Researcher: A phenylalanine sits on a loop at this site, between two prolines. What protein is it part of?

Modeller: A bacterial DUF4325 domain-containing protein, here facing an 84-residue minibinder. The structures are computed, and every verdict on binding comes from those models, with nothing measured.

Researcher: The target sequence is MDSIMIKVATDFSPFPGSRYMSEGKHSGEEFRNNLLAPAFKKALEENKKVIVNLDGTAGYGTSFLEEIFGGLIRENNFDYTEVINRLEIISNEEDYLREDALEFIQDANEARNTDEATI

The starting binder is DEEVEEEIKRLEKLIYKVQERYVDVDADGNPVVVDREALAIALLPLPAMLRRIERVSRRSPRVRRAIRSLRRMIRWIKRLLRRS

Folding the sequences together gives this model.
């Protein structure tokens, strides 16, 4: 399976910032809207994986990571199984970020399921 | 209590403000310091804030990972200041 590669440090910013564009530069909302969500849309159309390389940055706050990964479910309404099957995360400098990313995606999916069940 | 998570969010936001105000990206995509003296002053309280968070016992795995991320971000600013 072919892949679409995104390296945050070089394709976006060496110091990722806050959650929302309204809060400042290099936001998770900006990265997700301009790079990650379009890559997933293309990957679905072309049957590809999306590789996100997190190495080489100043580091990541939880708000940024939740926005870019959880936001794929919450904001872009991608299918959970498709995201999990197509997403690959490279994080050698901060190996624990892979677990954070998966937890944020799972949390967002659970939240969406709860909203669908709310009566 | 959720007090630790709120302190983590506070420190994250402060780090982002420091980076945004005193660090820029040059034409080659490399971070550069805009105002060295101002960055040094803005950096001063960050290690102490992290140490307060680190002293709270009974940390969940997610909290422990967030602390590692905060530590990295503060170290990154320190290294950038030294190189500038």
């Amino acid at each position: 399976m072919d892949s679409i590669m995104i390296k945050v440090a070089t394709d976006f910013s060496p110091f990722p910032g806050s959650r929302y564009m309204s809060e400042g530069k290099h936001s998770g909302e900006e990265f997700r809207n301009n790079l990650l969500a379009p890559a997933f849309k293309k990957a679905l159309e072309e049957n590809k994986k999306v590789i996100v390389n997190l190495d080489g940055t100043a580091g990541y706050g939880t708000s940024f990571l939740e926005e870019i990964f959880g936001g794929l479910i919450r904001e872009n309404n991608f299918d959970y199984t498709e995201v999990i099957n197509r997403l690959e995360i490279i994080s050698n400098e901060e190996d624990y970020l892979r677990e954070d990313a998966l937890e944020f995606i799972q949390d967002a999916n659970e939240a969406r399921n709860t909203d669908e069940a709310t009566i | 209590d959720e007090e630790v998570e709120e302190e983590i969010k506070r420190l994250e936001k402060l780090i982002y403000k420091v980076q945004e105000r005193y660090v820029d990206v040059d034409a080659d995509g490399n971070p550069v310091v805009v105002d060295r003296e101002a960055l040094a002053i803005a950096l001063l309280p960050l290690p102490a804030m992290l140490r307060r968070i680190e002293r709270v016992s009974r940390r969940s795995p997610r909290v422990r990972r967030a602390i590692r991320s905060l530590r990295r971000m503060i170290r990154w600013i320190k290294r950038l200041l030294r190189r500038s």

Can you tell me whether Y16Q/S69F in the binder improves or worsens binding?

Modeller: It is predicted to worsen it greatly. Tyr16, on the binder's first helix, hydrogen-bonds to the backbone of the target's Gly17 and Gly61, while Ser69, on the third, only grazes the target. The variant has no reliable modelled placement, so I can't separate losing the tyrosine from possible crowding by the phenylalanine.

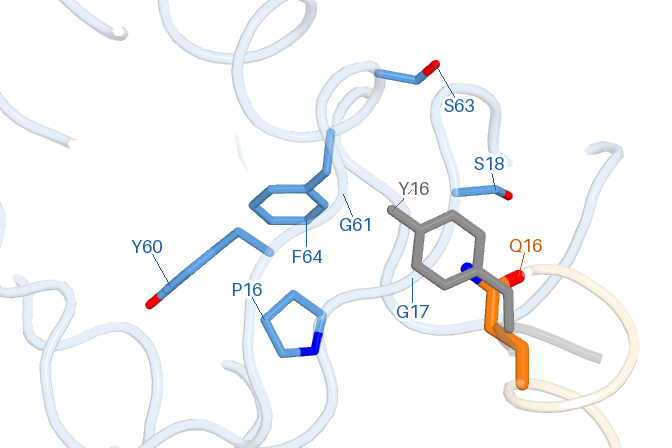
Y16Q near the target's Gly17, Ser18 and Gly61, with the old side chain gray, the new one orange and target residues blue. Each close-up shows one of several predicted models, with close polar atoms joined by dashes; the description keeps to bonds found in a majority of the models.

Researcher: Suppose I say V25N would impair recognition of the target. True?

Modeller: Not true; predicted recognition stays steady. Val25, on the binder's first strand, rests against the target's Pro14 and Phe15, and asparagine keeps only Phe15. New hydrogen bonds elsewhere, to the target's Ser63 and Lys25, may compensate. The starting binder remains the working design.

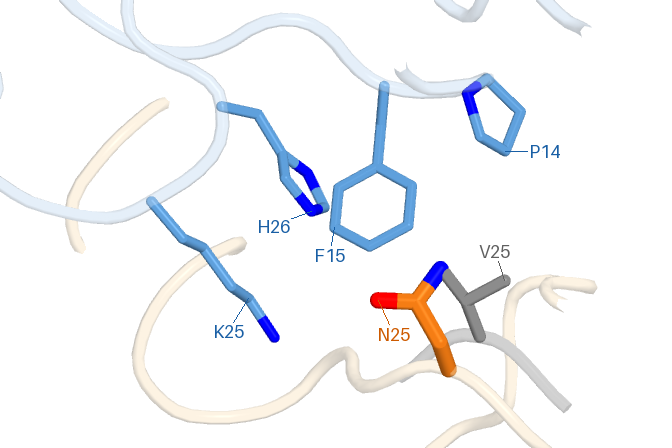
V25N beside the target's Pro14 and Phe15.

Researcher: Is R65N/R72E tolerated without loss of affinity?

Modeller: No, predicted affinity drops. Both arginines project from the third helix toward acidic target residues: Arg65 pairs with Glu99, Asp100 and Glu103, and Arg72 with Glu93 and Glu94. Asn65 manages a hydrogen bond to Asp100, but those salt bridges vanish, and Glu72 puts negative charge against Glu94. Either substitution could be responsible.

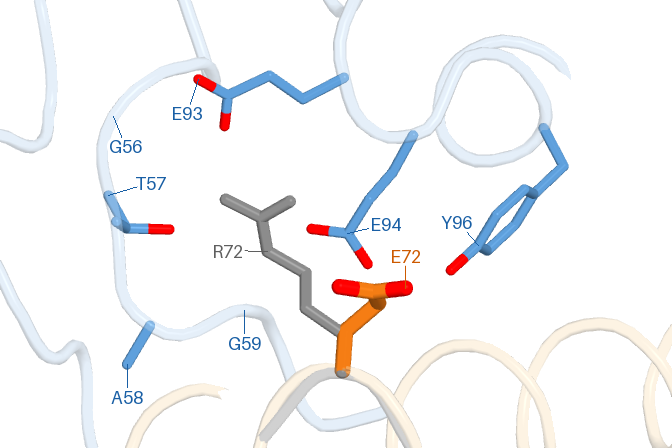
R72E with the target's Ala58, Glu93 and Glu94.

Researcher: Tell me if E20D compromises binding.

Modeller: It doesn't; it strengthens predicted binding. Glu20, on the first helix, simply leans on the target's Gly24 and Lys25. With aspartate, the residue hydrogen-bonds to Lys25, including its backbone. The charge is unchanged, so I infer that a shorter side chain fits this loop better. E20D enters the working design.

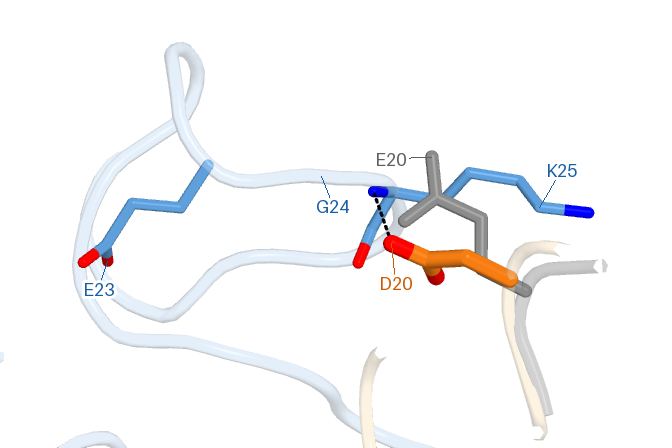
E20D next to the target's Gly24 and Lys25.

Researcher: What is your verdict on Y16W/R72Y: a help, a hindrance, or neither?

Modeller: Neither, the prediction says. Trp16 still covers the target's Gly17 and Ser18, without the tyrosine's hydrogen bonds. Tyr72 gives up the arginine's salt bridges but lies against Ala58, Gly59 and Glu94. The binder's Glu12 loses its hold on the target's Gly61 and Thr62, while salt bridges form elsewhere, perhaps evening things out. Neither substitution is kept.

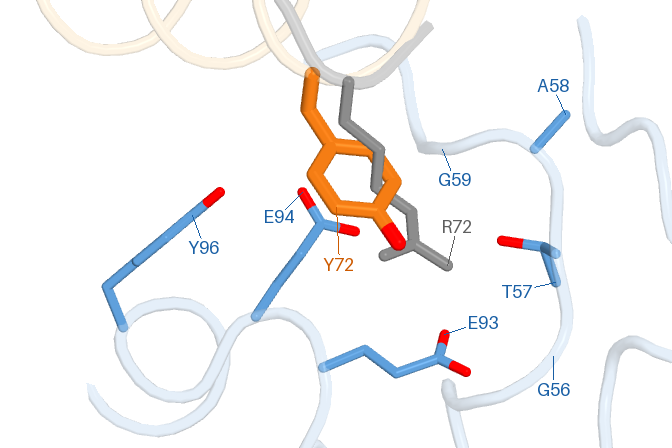
R72Y by the target's Ala58, Gly59 and Glu94.

Researcher: Does Q19L/R72F improve or worsen binding?

Modeller: It looks neutral in the model. On the first helix, Gln19 touches the target's Phe15, whereas leucine meets Ala58. Phe72 spreads over Ala58, Gly59, Glu93 and Glu94, trading charge pairing for packing, and the binder's Glu12 again disengages. The working design stands.

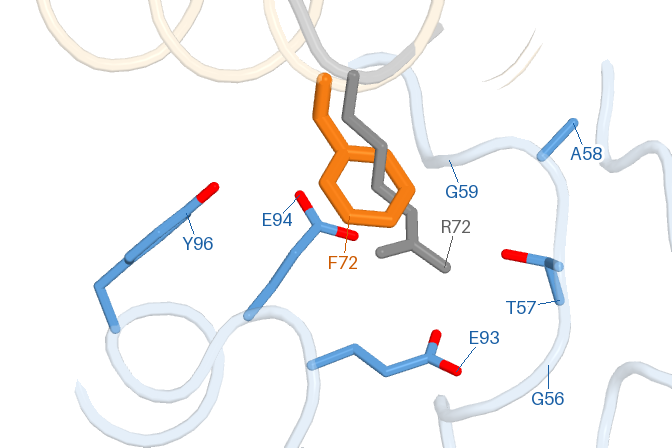
R72F against the target's Ala58, Gly59, Glu93 and Glu94.

Researcher: R72F alone would impair recognition. True?

Modeller: Not true; computed recognition holds level. The ring covers the same target residues, without the arginine's salt bridges or its hydrogen bond to the Thr57 backbone. Broad packing seems able to stand in for charge here, though other shifts may contribute: the binder's Glu12 lets go, and its Asp20 and Arg68 gain salt bridges. Arg72 stays.

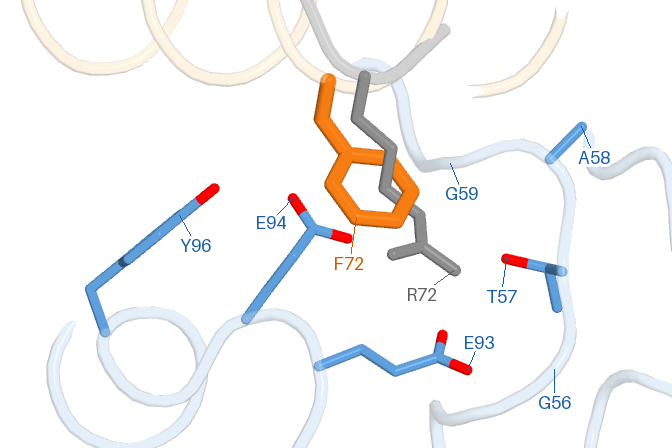
R72F among the target's Thr57, Ala58, Glu93 and Glu94.

Researcher: Is D24S/P31I tolerated without loss of affinity?

Modeller: No, the model expects a loss. The binder's Asp24 barely reaches the target, as does serine. Pro31, on the second strand, touches both Pro14 and Phe15 of the target, but isoleucine retains only Pro14. The binder's Arg68 also loses a salt bridge to Asp95. Poorer cover of Phe15 might contribute, but neither substitution is isolated.

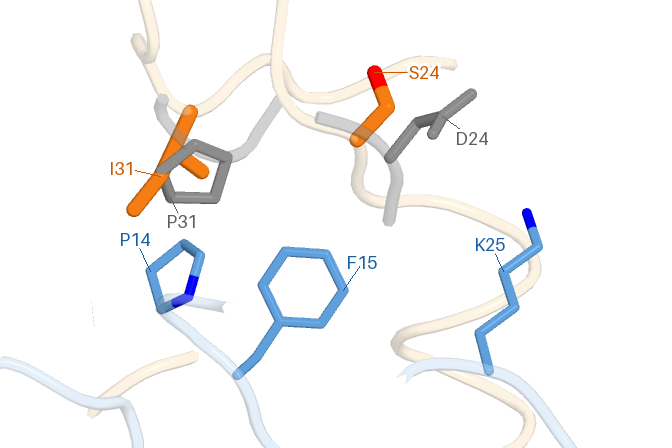
P31I and D24S around the target's Pro14, Phe15 and Lys25.

Researcher: Does D20E/D24W compromise binding?

Modeller: Yes, predicted binding is badly compromised. Glu20 undoes the earlier gain's substitution, though it keeps a hydrogen bond to the target's Lys25 backbone, and Trp24 finds no stable partner. The binder's Pro31 slips off Phe15, and its Glu12 and Arg62 lose polar links. The bulky tryptophan may disturb the fit, adding to the cost of the reversal.

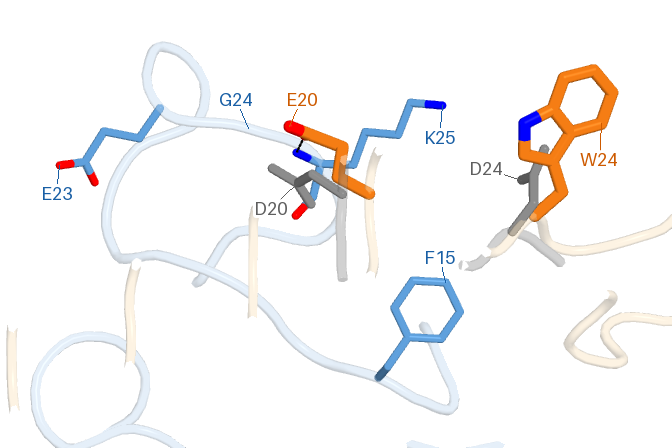
D20E and D24W near the target's Phe15, Gly24 and Lys25.

Researcher: And your verdict on D20S?

Modeller: Neither help nor hindrance, as modelled. Serine hardly touches the target's Lys25 and drops the aspartate's hydrogen bonds, so those bonds seem dispensable. Shortness may matter more than charge at this position. The working design keeps Asp20.

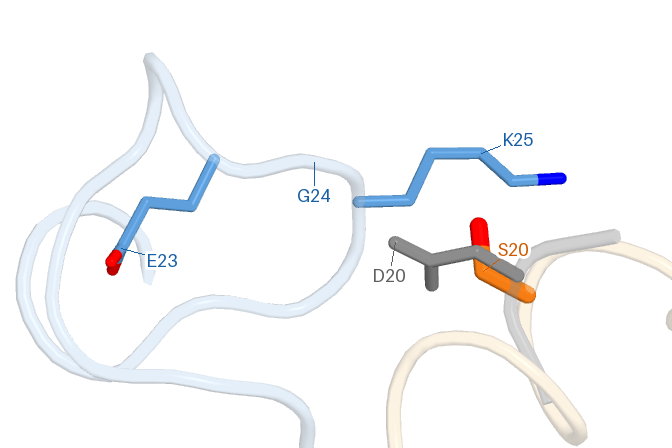
D20S beside the target's Gly24 and Lys25.

Researcher: Can you tell me whether R62F improves or worsens binding?

Modeller: Neither; the prediction is about level. The binder's Arg62, on the third helix, forms salt bridges with the target's Glu103 and Asp107. Phenylalanine instead settles against the target's Thr62, which the binder's Glu12 releases. The new packing may offset the polar losses, but the substitution isn't carried forward.

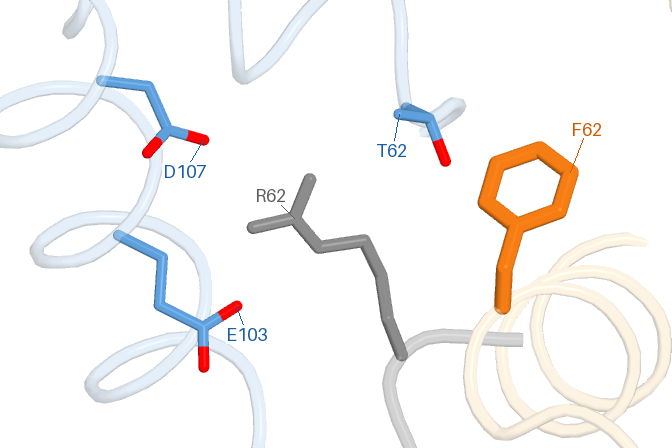
R62F with the target's Thr62, Glu103 and Asp107.

Researcher: Y16N/V25L would impair recognition. True?

Modeller: Not true; recognition is predicted to improve. Asn16 stays against the target's Gly17 and Ser18, exchanging the tyrosine's backbone hydrogen bonds for one to Ser18. The longer Leu25 reaches Pro14, Phe15 and His26, where valine in the working design touches only Phe15. The binder's Asp24 also gains a salt bridge to the target's Lys25. A small polar group and wider nonpolar cover both plausibly suit these loops, so I can't divide the credit. Both join the working design.

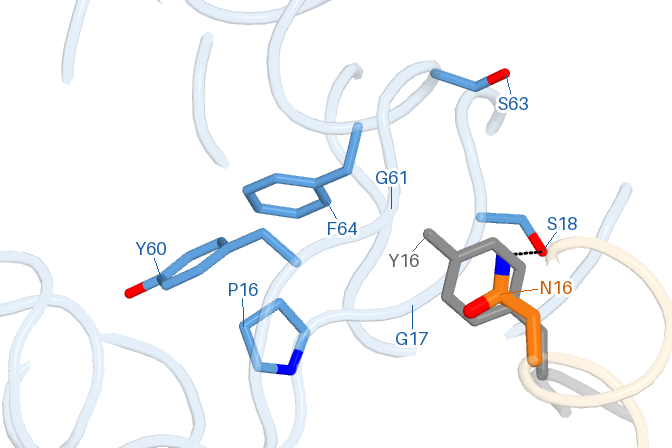
Y16N by the target's Gly17, Ser18 and Gly61.

Researcher: Is D24E/P31A tolerated without loss of affinity?

Modeller: Yes, with predicted affinity about unchanged. Glu24 loses the aspartate's salt bridge to the target's Lys25, and Ala31 leaves Pro14 but stays on Phe15. That suggests the lost contacts are secondary. Neither substitution is adopted.

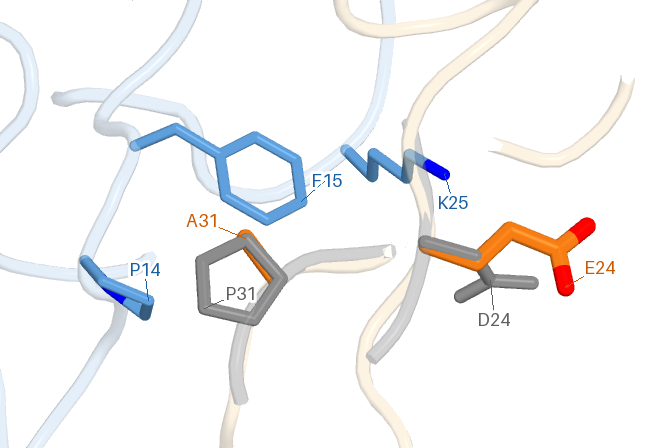
P31A and D24E near the target's Pro14, Phe15 and Lys25.

Researcher: Tell me if R72F compromises binding in the current working design.

Modeller: No, modelled binding is intact. The ring again replaces salt bridges with packing across the target's Ala58, Gly59, Glu93 and Glu94. The binder's Arg68 gains a hydrogen bond to Tyr96, while its Val23 and Asp24 lose their links to Lys25. With no net gain, arginine remains.

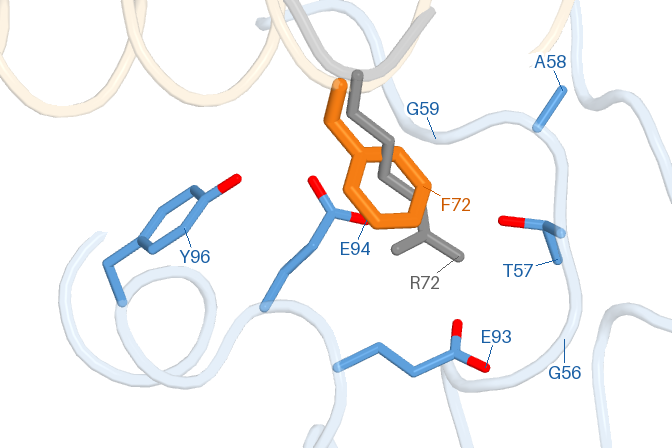
R72F facing the target's Ala58, Gly59, Glu93 and Glu94.

Researcher: Is Q19N/R72A a help, a hindrance, or neither?

Modeller: A large hindrance, by prediction. Asn19 still touches the target's Phe15, but Ala72 scarcely reaches Ala58 or Glu94, and contacts with Ser18 and Lys25 also fall away. Alanine offers neither the arginine's charge nor a ring's surface, which makes it my suspect, although Q19N could share the blame.

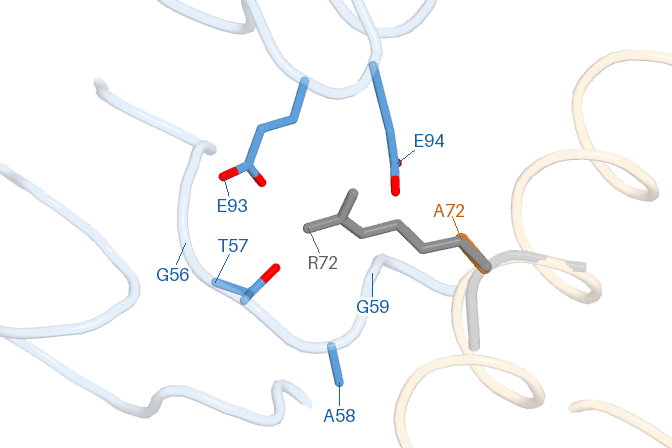
R72A opposite the target's Ala58, Glu93 and Glu94.

Researcher: Does E12I/R65F improve or worsen binding?

Modeller: It worsens predicted binding. Glu12, on the first helix, hydrogen-bonds to the target's Thr62, whereas isoleucine only touches Gly61. Phe65 keeps Tyr96 but cannot pair with Glu99, Asp100 or Glu103. Other variants lose the Glu12 bonds and hold level, so I suspect the missing arginine, though neither substitution appears alone.

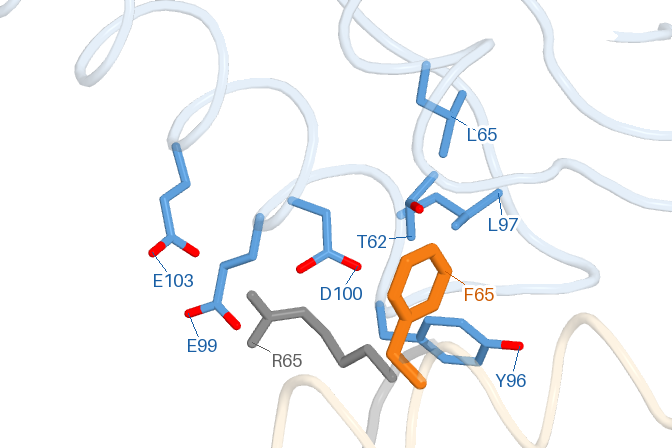
R65F with the target's Tyr96, Glu99, Asp100 and Glu103.

Researcher: Which design comes out best overall?

Modeller: The one carrying Y16N/E20D/V25L, which has a confidently modelled interface and is predicted to bind far better than the start. Its sequence is DEEVEEEIKRLEKLINKVQDRYVDLDADGNPVVVDREALAIALLPLPAMLRRIERVSRRSPRVRRAIRSLRRMIRWIKRLLRRS

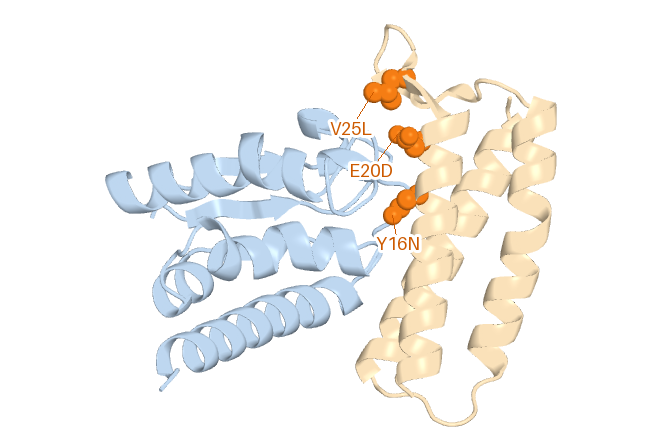
The whole final complex, with the target pale blue, the binder pale orange and the side chains that differ from the start as orange spheres.

Researcher: So what does this target want from a binder?

Modeller: The predictions favor largely nonpolar cover for its Phe15 loop, supplied by the binder's Val23, Leu25, Pro31 and Trp76, with Met73 nearby on the target's Gly59 and Tyr60. They favor a short side chain at binder position 20, aspartate or serine, and Asn16 in combination with Leu25. Facing the target's acidic stretch, they favor arginine at 65 and either arginine or an aromatic ring at 72, while 62 accepts arginine or phenylalanine.

The things to avoid all come from paired substitutions, so each is less certain: removing Arg65, alanine or glutamate at 72, tryptophan at 24 with glutamate at 20, Ser24 with Ile31, and Gln16 with Phe69.